# Mutating a minibinder against the Tir chaperone CesT

The target is the Tir chaperone protein (CesT) from Vibrio mangrovi.

Target sequence: MLHHQQIRSMIERQLSHPGLFDSSGKACYQNPDGHGCFLWIPEGEPVIYIYGCLLDIEPRVDGQLLAHALALNLEREMSGSGAIALNTQTHQLVFRMTYPVQRDTNITPLITQFLNRLVQLRQELQQGRGGRGKPSSGRERQTVPVFLQSGSLAWLHQTD

Starting binder sequence: MLFESKNPRARAVARRLGRYRIGDERISMLMEYDDGSTAVSLRRDGRYRIERMSAEEFERRLRR

Predicted complex (target, then binder):
């Protein structure tokens, strides 16, 4: 059974970052390419959450962007580990991954995969926003087939 | 939640992050450490970086 401090120490060693986490299990991390994320290890659960900002949004004009983000939550890359969420206090889309932490967990490839996906999602959501601020004719339908369904309904029911 | 702060100033900023900057960069995410220091994700021209600073430095550098 891994205690919270043991989990923090294990990850700090793997990242060669002593003191990375505070006592509540919070940290920030930035890779050499300058892409960063926030890390959180809650008390009492052997898990790590990894967060990154996707985009600032303007609620008055970004409704189709929000719909696109929700559609991406049904794709199989989100199969239980990932979520795109709206922070309504900051008006931002945020990407979160959740990973169990075990004695044999290697955090480095998980962070690398998270950061790569974060950049990909940013680009995809920015592309879907194209022509922001102008009512471009004819192309707003390009984001359509995200409901080809499968049914990763677990994202839709996950809340707090 | 990870994004909530015990510092009232940081909480007020967190509710309106898109209106605040550090230098020329907009604040996109904010996290408070147990020692009161703040890590911010800063956005400029589609690029993001993270910087950690003391509570005093954060208040001094914060702009609307």
């Amino acid at each position: 059974m891994l205690h919270h401090q043991q989990i923090r120490s294990m990850i700090e060693r793997q990242l060669s970052h002593p003191g990375l986490f505070d006592s509540s299990g919070k940290a920030c991390y930035q890779n050499p390419d300058g892409h960063g994320c926030f890390l959180w290890i809650p008390e009492g659960e052997p898990v790590i959450y990894i967060y990154g900002c996707l985009l600032d949004i303007e609620p008055r004009v970004d409704g189709q962007l929000l719909a696109h983000a929700l559609a991406l939550n049904l794709e199989r890359e989100m199969s239980g580990s990932g979520a795109i969420a709206l922070n309504t206090q900051t008006h931002q889309l945020v990407f979160r991954m959740t990973y169990p932490v075990q004695r044999d967990t290697n955090i480095t490839p998980l962070i690398t995969q998270f950061l790569n996906r974060l950049v990909q999602l940013r680009q995809e959501l920015q592309q879907g926003r194209g022509g922001r601020g102008k009512p471009s004719s004819g192309r707003e339908r390009q984001t359509v087939p995200v409901f080809l369904q499968s049914g990763s309904l677990a994202w839709l029911h996950q809340t707090d | 939640m990870l994004f909530e702060s015990k510092n009232p100033r940081a909480r007020a900023v967190a509710r309106r992050l898109g209106r605040y900057r550090i230098g020329d960069e907009r604040i996109s995410m904010l996290m408070e450490y147990d020692d009161g220091s703040t890590a911010v994700s800063l956005r400029r021209d589609g690029r993001y970086r993270i910087e950690r600073m003391s509570a005093e430095e954060f208040e001094r550098r914060l702009r609307r």

Every structure and binding outcome here is a computational prediction, not a measurement.

1. What is the expected effect of Met29Leu? It is expected to diminish binding. The binder's Met29, on strand 2, rests against the target's Phe38, Gly52 and Cys53. With leucine, the binder cannot be placed reliably, so a poor fit for the branched side chain is only a guess. The starting design remains the template, the best design so far and the basis for each mutant.

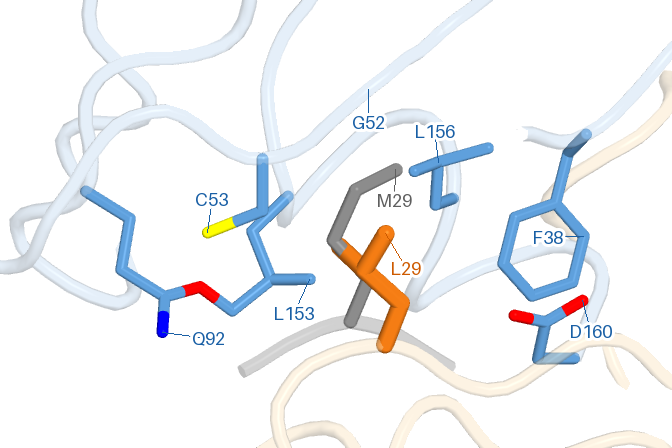
Met29Leu, with the old side chain in gray, the new one in orange, and target residues including Phe38, Gly52 and Cys53 in blue. Throughout, dashed lines are the polar contacts of just the one model drawn; the text counts only contacts that most of the models share.

2. Should Tyr33Phe leave binding intact, or change it? The prediction is a change for the better. This strand 2 residue loses its hydrogen bond to the target's Cys28 backbone, but the ring still meets Asp22, Ala27 and Cys28 and adds Lys26. The backbone of binder Glu32 also bonds to that lysine. The hydroxyl appears dispensable, and Phe33 joins the template.

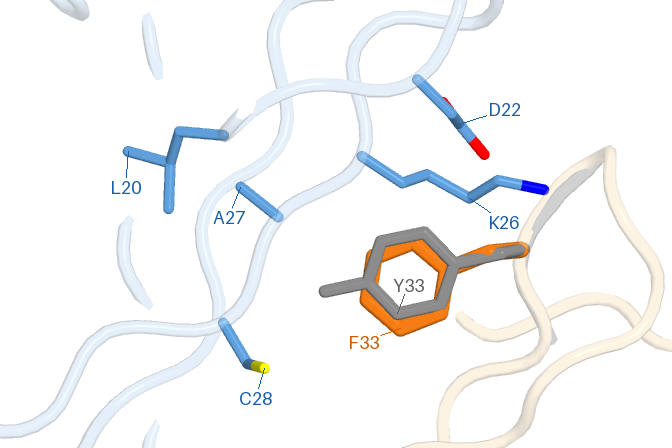
Tyr33Phe beside the target's Asp22, Lys26, Ala27 and Cys28.

3. Does the Ser28Lys mutant bind better or worse than the template? Neither: predicted binding is about the same. This strand 2 position trades contact with the target's Cys53 for a salt bridge to Asp56, keeping its backbone hydrogen bond to Gln92. The gain and loss may cancel, and Ser28 stays.

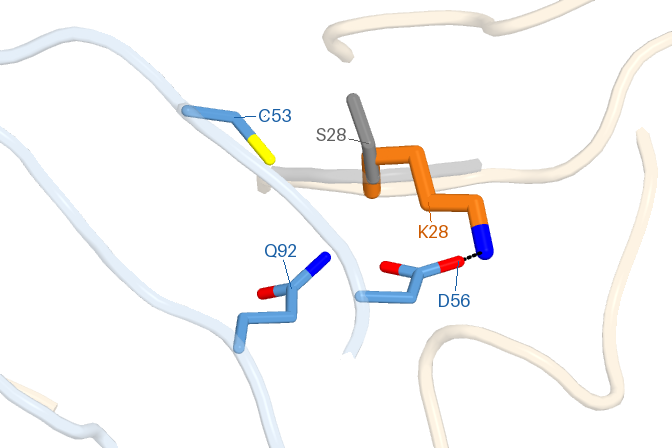
Ser28Lys with the target's Cys53, Asp56 and Gln92.

4. Do Met29Gln and Thr38Phe together improve binding? Yes, a large improvement is predicted. Gln29 keeps methionine's contacts with the target's Phe38, Gly52 and Cys53, drops Val94, and hydrogen-bonds to the Cys53 backbone. The binder's own residue 38, on strand 3, has no consistent target contact before or after. Elsewhere, binder Met1 settles against the target's Trp40, Tyr49 and Tyr51, while some contacts fade, including that of binder Phe33 with target Cys28. Neither mutation can take sole credit, and both enter the template.

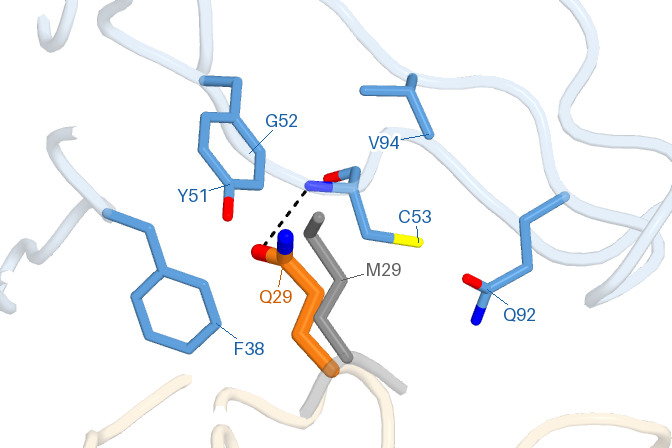
Met29Gln among the target's Phe38, Gly52, Cys53 and Val94.

5. Is complex formation favored or disfavored by Ser41Glu? Neither, as modeled. The glutamate, on strand 3, leans on the target's Phe38 and forms a salt bridge with Arg122. Meanwhile binder Gln29 loses its hold on target Gly52 and Cys53, perhaps offsetting the gain. The template keeps Ser41.

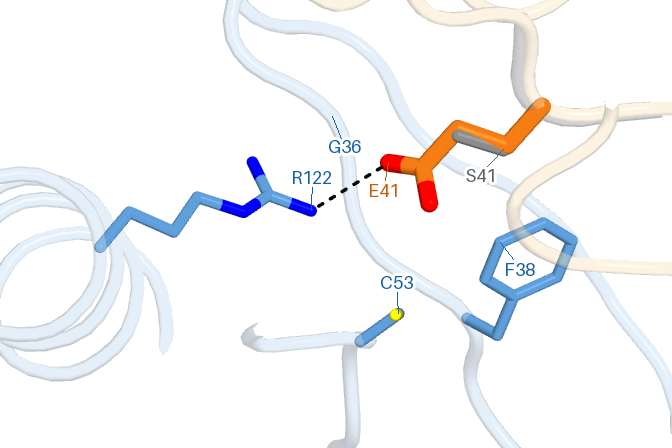
Ser41Glu near the target's Phe38, Cys53 and Arg122.

6. What should we expect from Arg15Glu with Gln29Arg? Binding is expected to fall sharply. Residue 15, in the binder's first helix, only grazes the target either way. Arg29 touches the target's Phe38 and Tyr51 but gives up Gly52 and Cys53. A long, charged side chain may suit this largely nonpolar patch poorly, though the two mutations are not separated here.

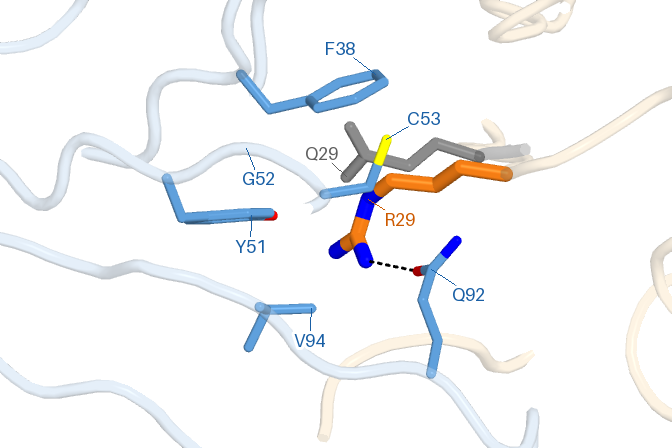
Gln29Arg with the target's Phe38, Tyr51, Gly52 and Cys53.

7. Do Ser28Leu and Tyr48Arg leave binding intact, or change it? They change predicted binding for the worse. Leu28 retains the backbone hydrogen bond to the target's Gln92. On strand 4, a tyrosine lying against target Arg122 gives way to a second positive charge. Repulsion is a plausible cause, but the leucine may contribute.

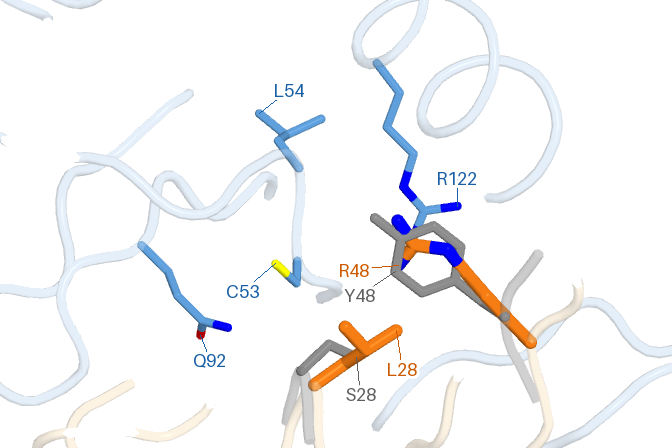
Tyr48Arg and Ser28Leu with the target's Cys53, Leu54, Gln92 and Arg122.

8. Is Gly18Ser better or worse for binding? It comes out about the same in the prediction. Both glycine and serine merely brush the target's Asp56 from a binder loop, so little seems at stake. Gly18 stays.

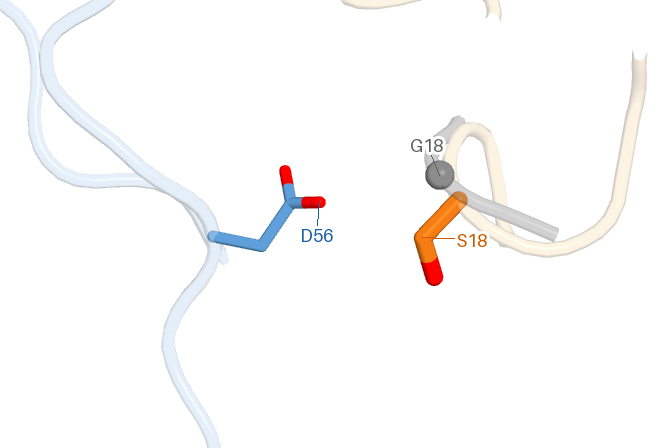
Gly18Ser beside the target's Asp56.

9. Is the mutant carrying Asp34Trp and Ala39Met an improvement? No, it is a large predicted regression. In the template, loop residue Asp34 hydrogen-bonds to the target's Ser23 and Ser24 and forms a salt bridge with Lys26. Binder Ala39, on strand 3, sits against target Cys28 and Phe38. The mutant has no dependable modeled position, so lost polar bonds and crowding are both possible explanations.

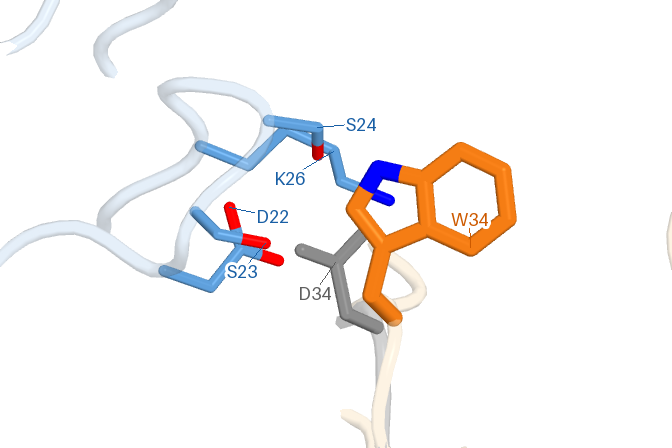
Asp34Trp laid onto the template's pose, near the target's Asp22, Ser23, Ser24 and Lys26.

10. Does Asp34Pro favor or disfavor the complex? It strongly disfavors it in the model. Proline touches the target's Asp22 and Ser24, but aspartate's hydrogen bonds and salt bridge are gone. Proline has neither a carboxylate nor a backbone NH to offer. That polar network apparently outweighs any repulsion between binder Asp34 and target Asp22.

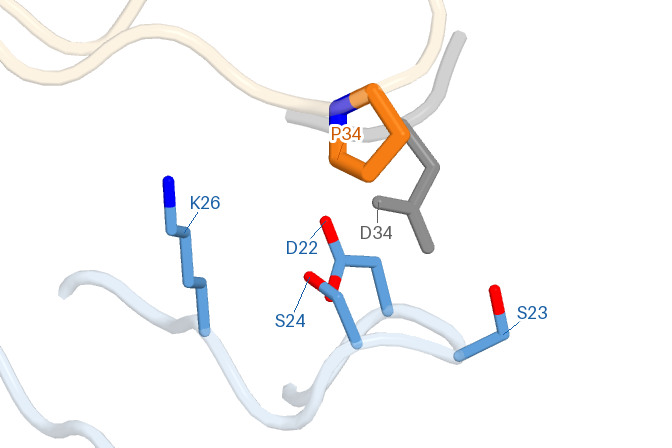
Asp34Pro with the target's Asp22, Ser23, Ser24 and Lys26.

11. What effect should Gly18Asn plus Phe33Leu have? The pair is expected to weaken binding. Asn18 makes fuller contact with the target's Asp56, but binder Leu33 reaches only target Lys26, losing Asp22 and Ala27. The missing flat ring is a likely cause, although neither mutation is tested alone.

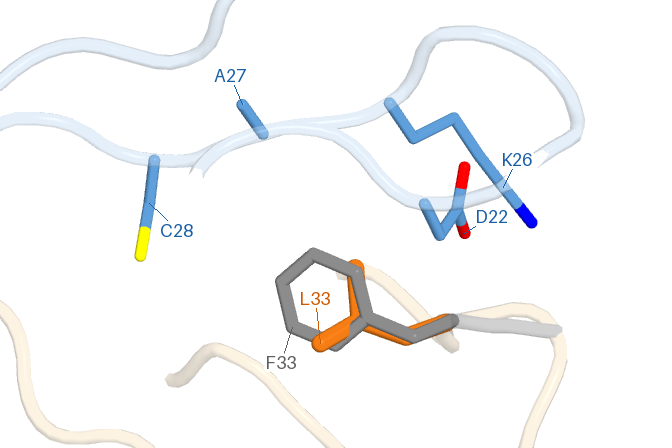
Phe33Leu beside the target's Asp22, Lys26, Ala27 and Cys28.

12. Should binding hold steady or change with Met1Arg and Arg43Phe? It is predicted to change for the worse. Met1, at the binder's N-terminus, lies against the target's Trp40, Tyr49, Tyr51 and Arg96, whereas arginine only skims Gln89. Binder residue 43, on strand 3, loses a faint contact with target Gln126. Leaving the aromatic patch looks costlier, but the pairing prevents a firm assignment.

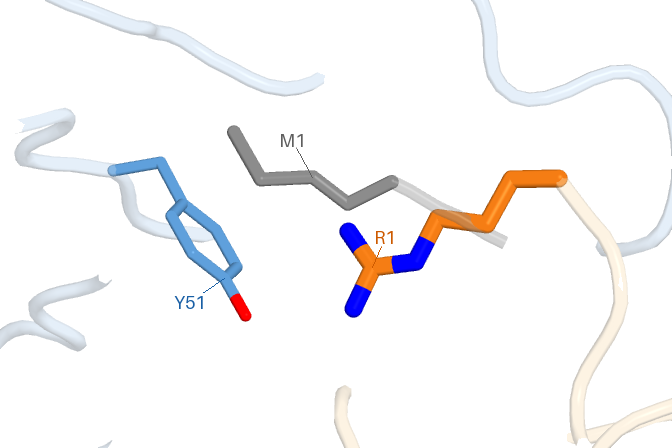
Met1Arg near the target's Tyr51, with the old binder laid onto the new pose.

13. Does the mutant with Leu2Ala and Ser28Leu bind better or worse? Worse: predicted binding drops. Shortening loop residue 2 loosens its contact with the target's Gln89, and binder Met1 loses target Arg96. Leu28 keeps its backbone bond to target Gln92 and adds contact with Cys53. Both mutants containing Ser28Leu fare worse, but each carries another plausible cause.

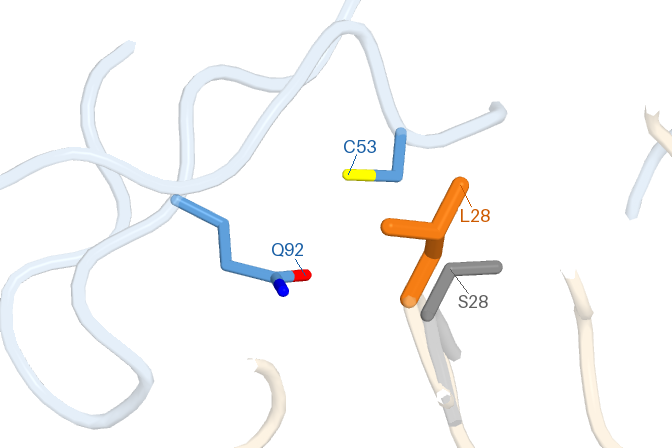
Ser28Leu with the target's Cys53 and Gln92.

14. Does Tyr48Phe represent an improvement? No, computed binding is neither better nor worse. Either ring rests on the target's Arg122, suggesting that the hydroxyl adds little. A salt bridge appears between binder Arg43 and target Asp56 without evident benefit, and Tyr48 stays.

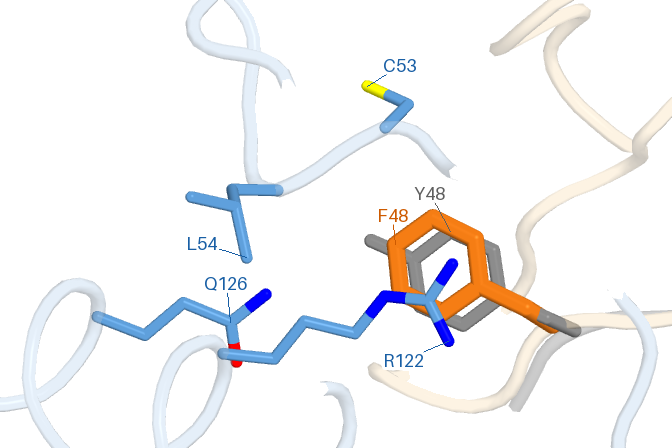
Tyr48Phe near the target's Cys53, Leu54, Arg122 and Gln126.

15. Is complex formation helped or hindered by Met1Leu? It is predicted to be essentially unaffected. Leucine keeps the target's Trp40 and Tyr51, loses Tyr49 and Arg96, and bonds through its backbone to Asn87. Another hydrophobic side chain seems adequate here, though the template retains Met1.

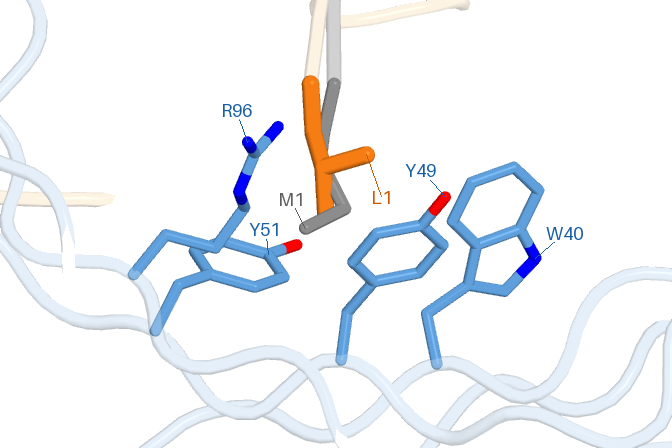
Met1Leu with the target's Trp40, Tyr49, Tyr51 and Arg96.

16. What is Gln29Lys expected to do? It is expected to diminish binding greatly. Lysine still meets the target's Phe38 and Cys53, but loses Gly52 and the hydrogen bond to the Cys53 backbone. The Ser41Glu and Met1Leu mutants lose those too without a net penalty, so the positive charge may be the real problem, consistent with the Gln29Arg result.

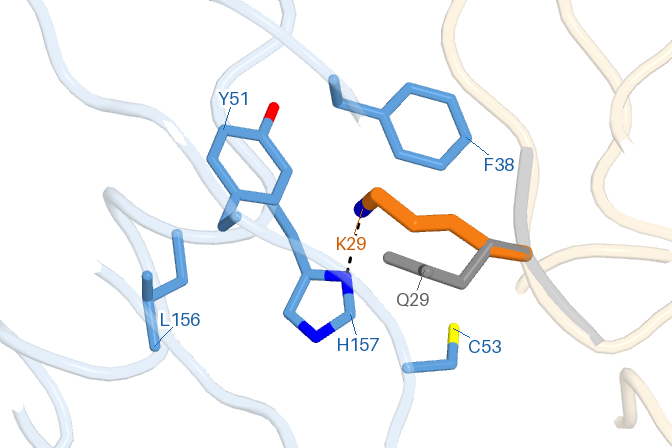
Gln29Lys near the target's Phe38, Tyr51 and Cys53, with the old binder laid onto the new pose.

17. Will Met31Glu preserve binding, or alter it? It alters modeled binding for the worse. Met31, on strand 2, nestles against the target's Lys26, Ala27 and Phe38. Glutamate gains a salt bridge to target Lys26 and a hydrogen bond to Tyr51, but the binder shifts, and its Asp34 loses its bonds to target Ser24 and Lys26. The two carboxylates may be competing for one lysine.

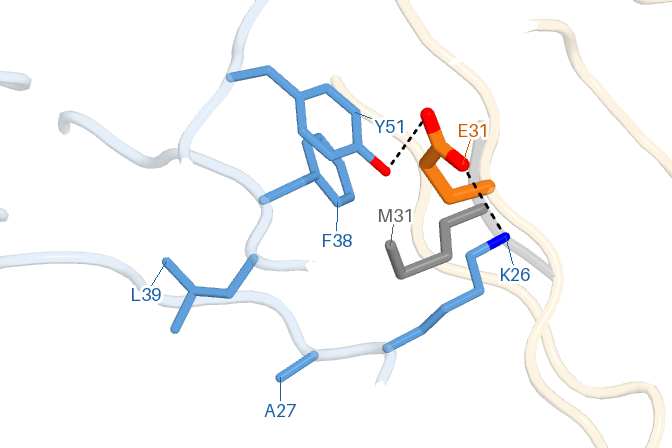
Met31Glu among the target's Lys26, Ala27, Phe38 and Tyr51.

The best design overall carries Met29Gln, Tyr33Phe and Thr38Phe. It is predicted to bind far better than the starting design, with a confidently modeled interface.

Final binder sequence: MLFESKNPRARAVARRLGRYRIGDERISQLMEFDDGSFAVSLRRDGRYRIERMSAEEFERRLRR

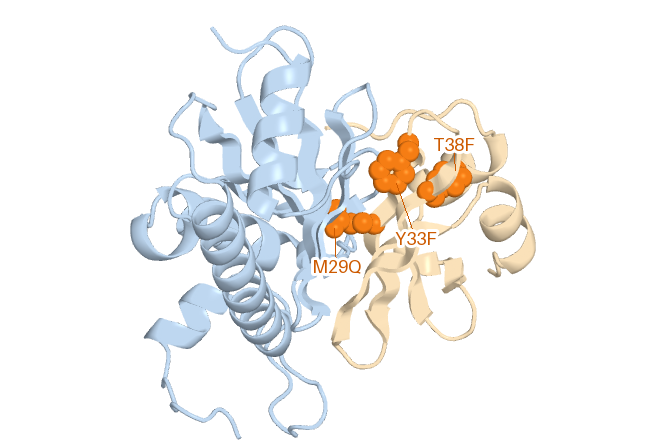
The final complex, with the target in pale blue, the binder in pale orange, and the side chains that differ from the start as orange spheres.

What does CesT want from a binder? The predictions favor an interface centered on binder strand 2 and the loop after it. Position 29 suits a flexible, uncharged side chain against the target's Phe38 and Cys53, with glutamine doing best, though only tested alongside Thr38Phe. They also favor methionine at 31, a plain aromatic ring at 33, and aspartate at 34 to engage the target's Ser23, Ser24 and Lys26.

Around this center, the models favor a hydrophobic residue at binder position 1, facing the target's Trp40 and Tyr51, and an aromatic one at 48, facing target Arg122. Binder Ala39 and Ile50 both contact target Cys28 and Phe38, but their individual preferences remain untested.

The predictions argue against leucine or a positive charge at 29, glutamate at 31 and proline at 34. Paired mutations also cast doubt on arginine at 1 or 48. An extra salt bridge is not enough to improve predicted binding: those introduced at 28, 31 and 41 each come at the expense of existing contacts.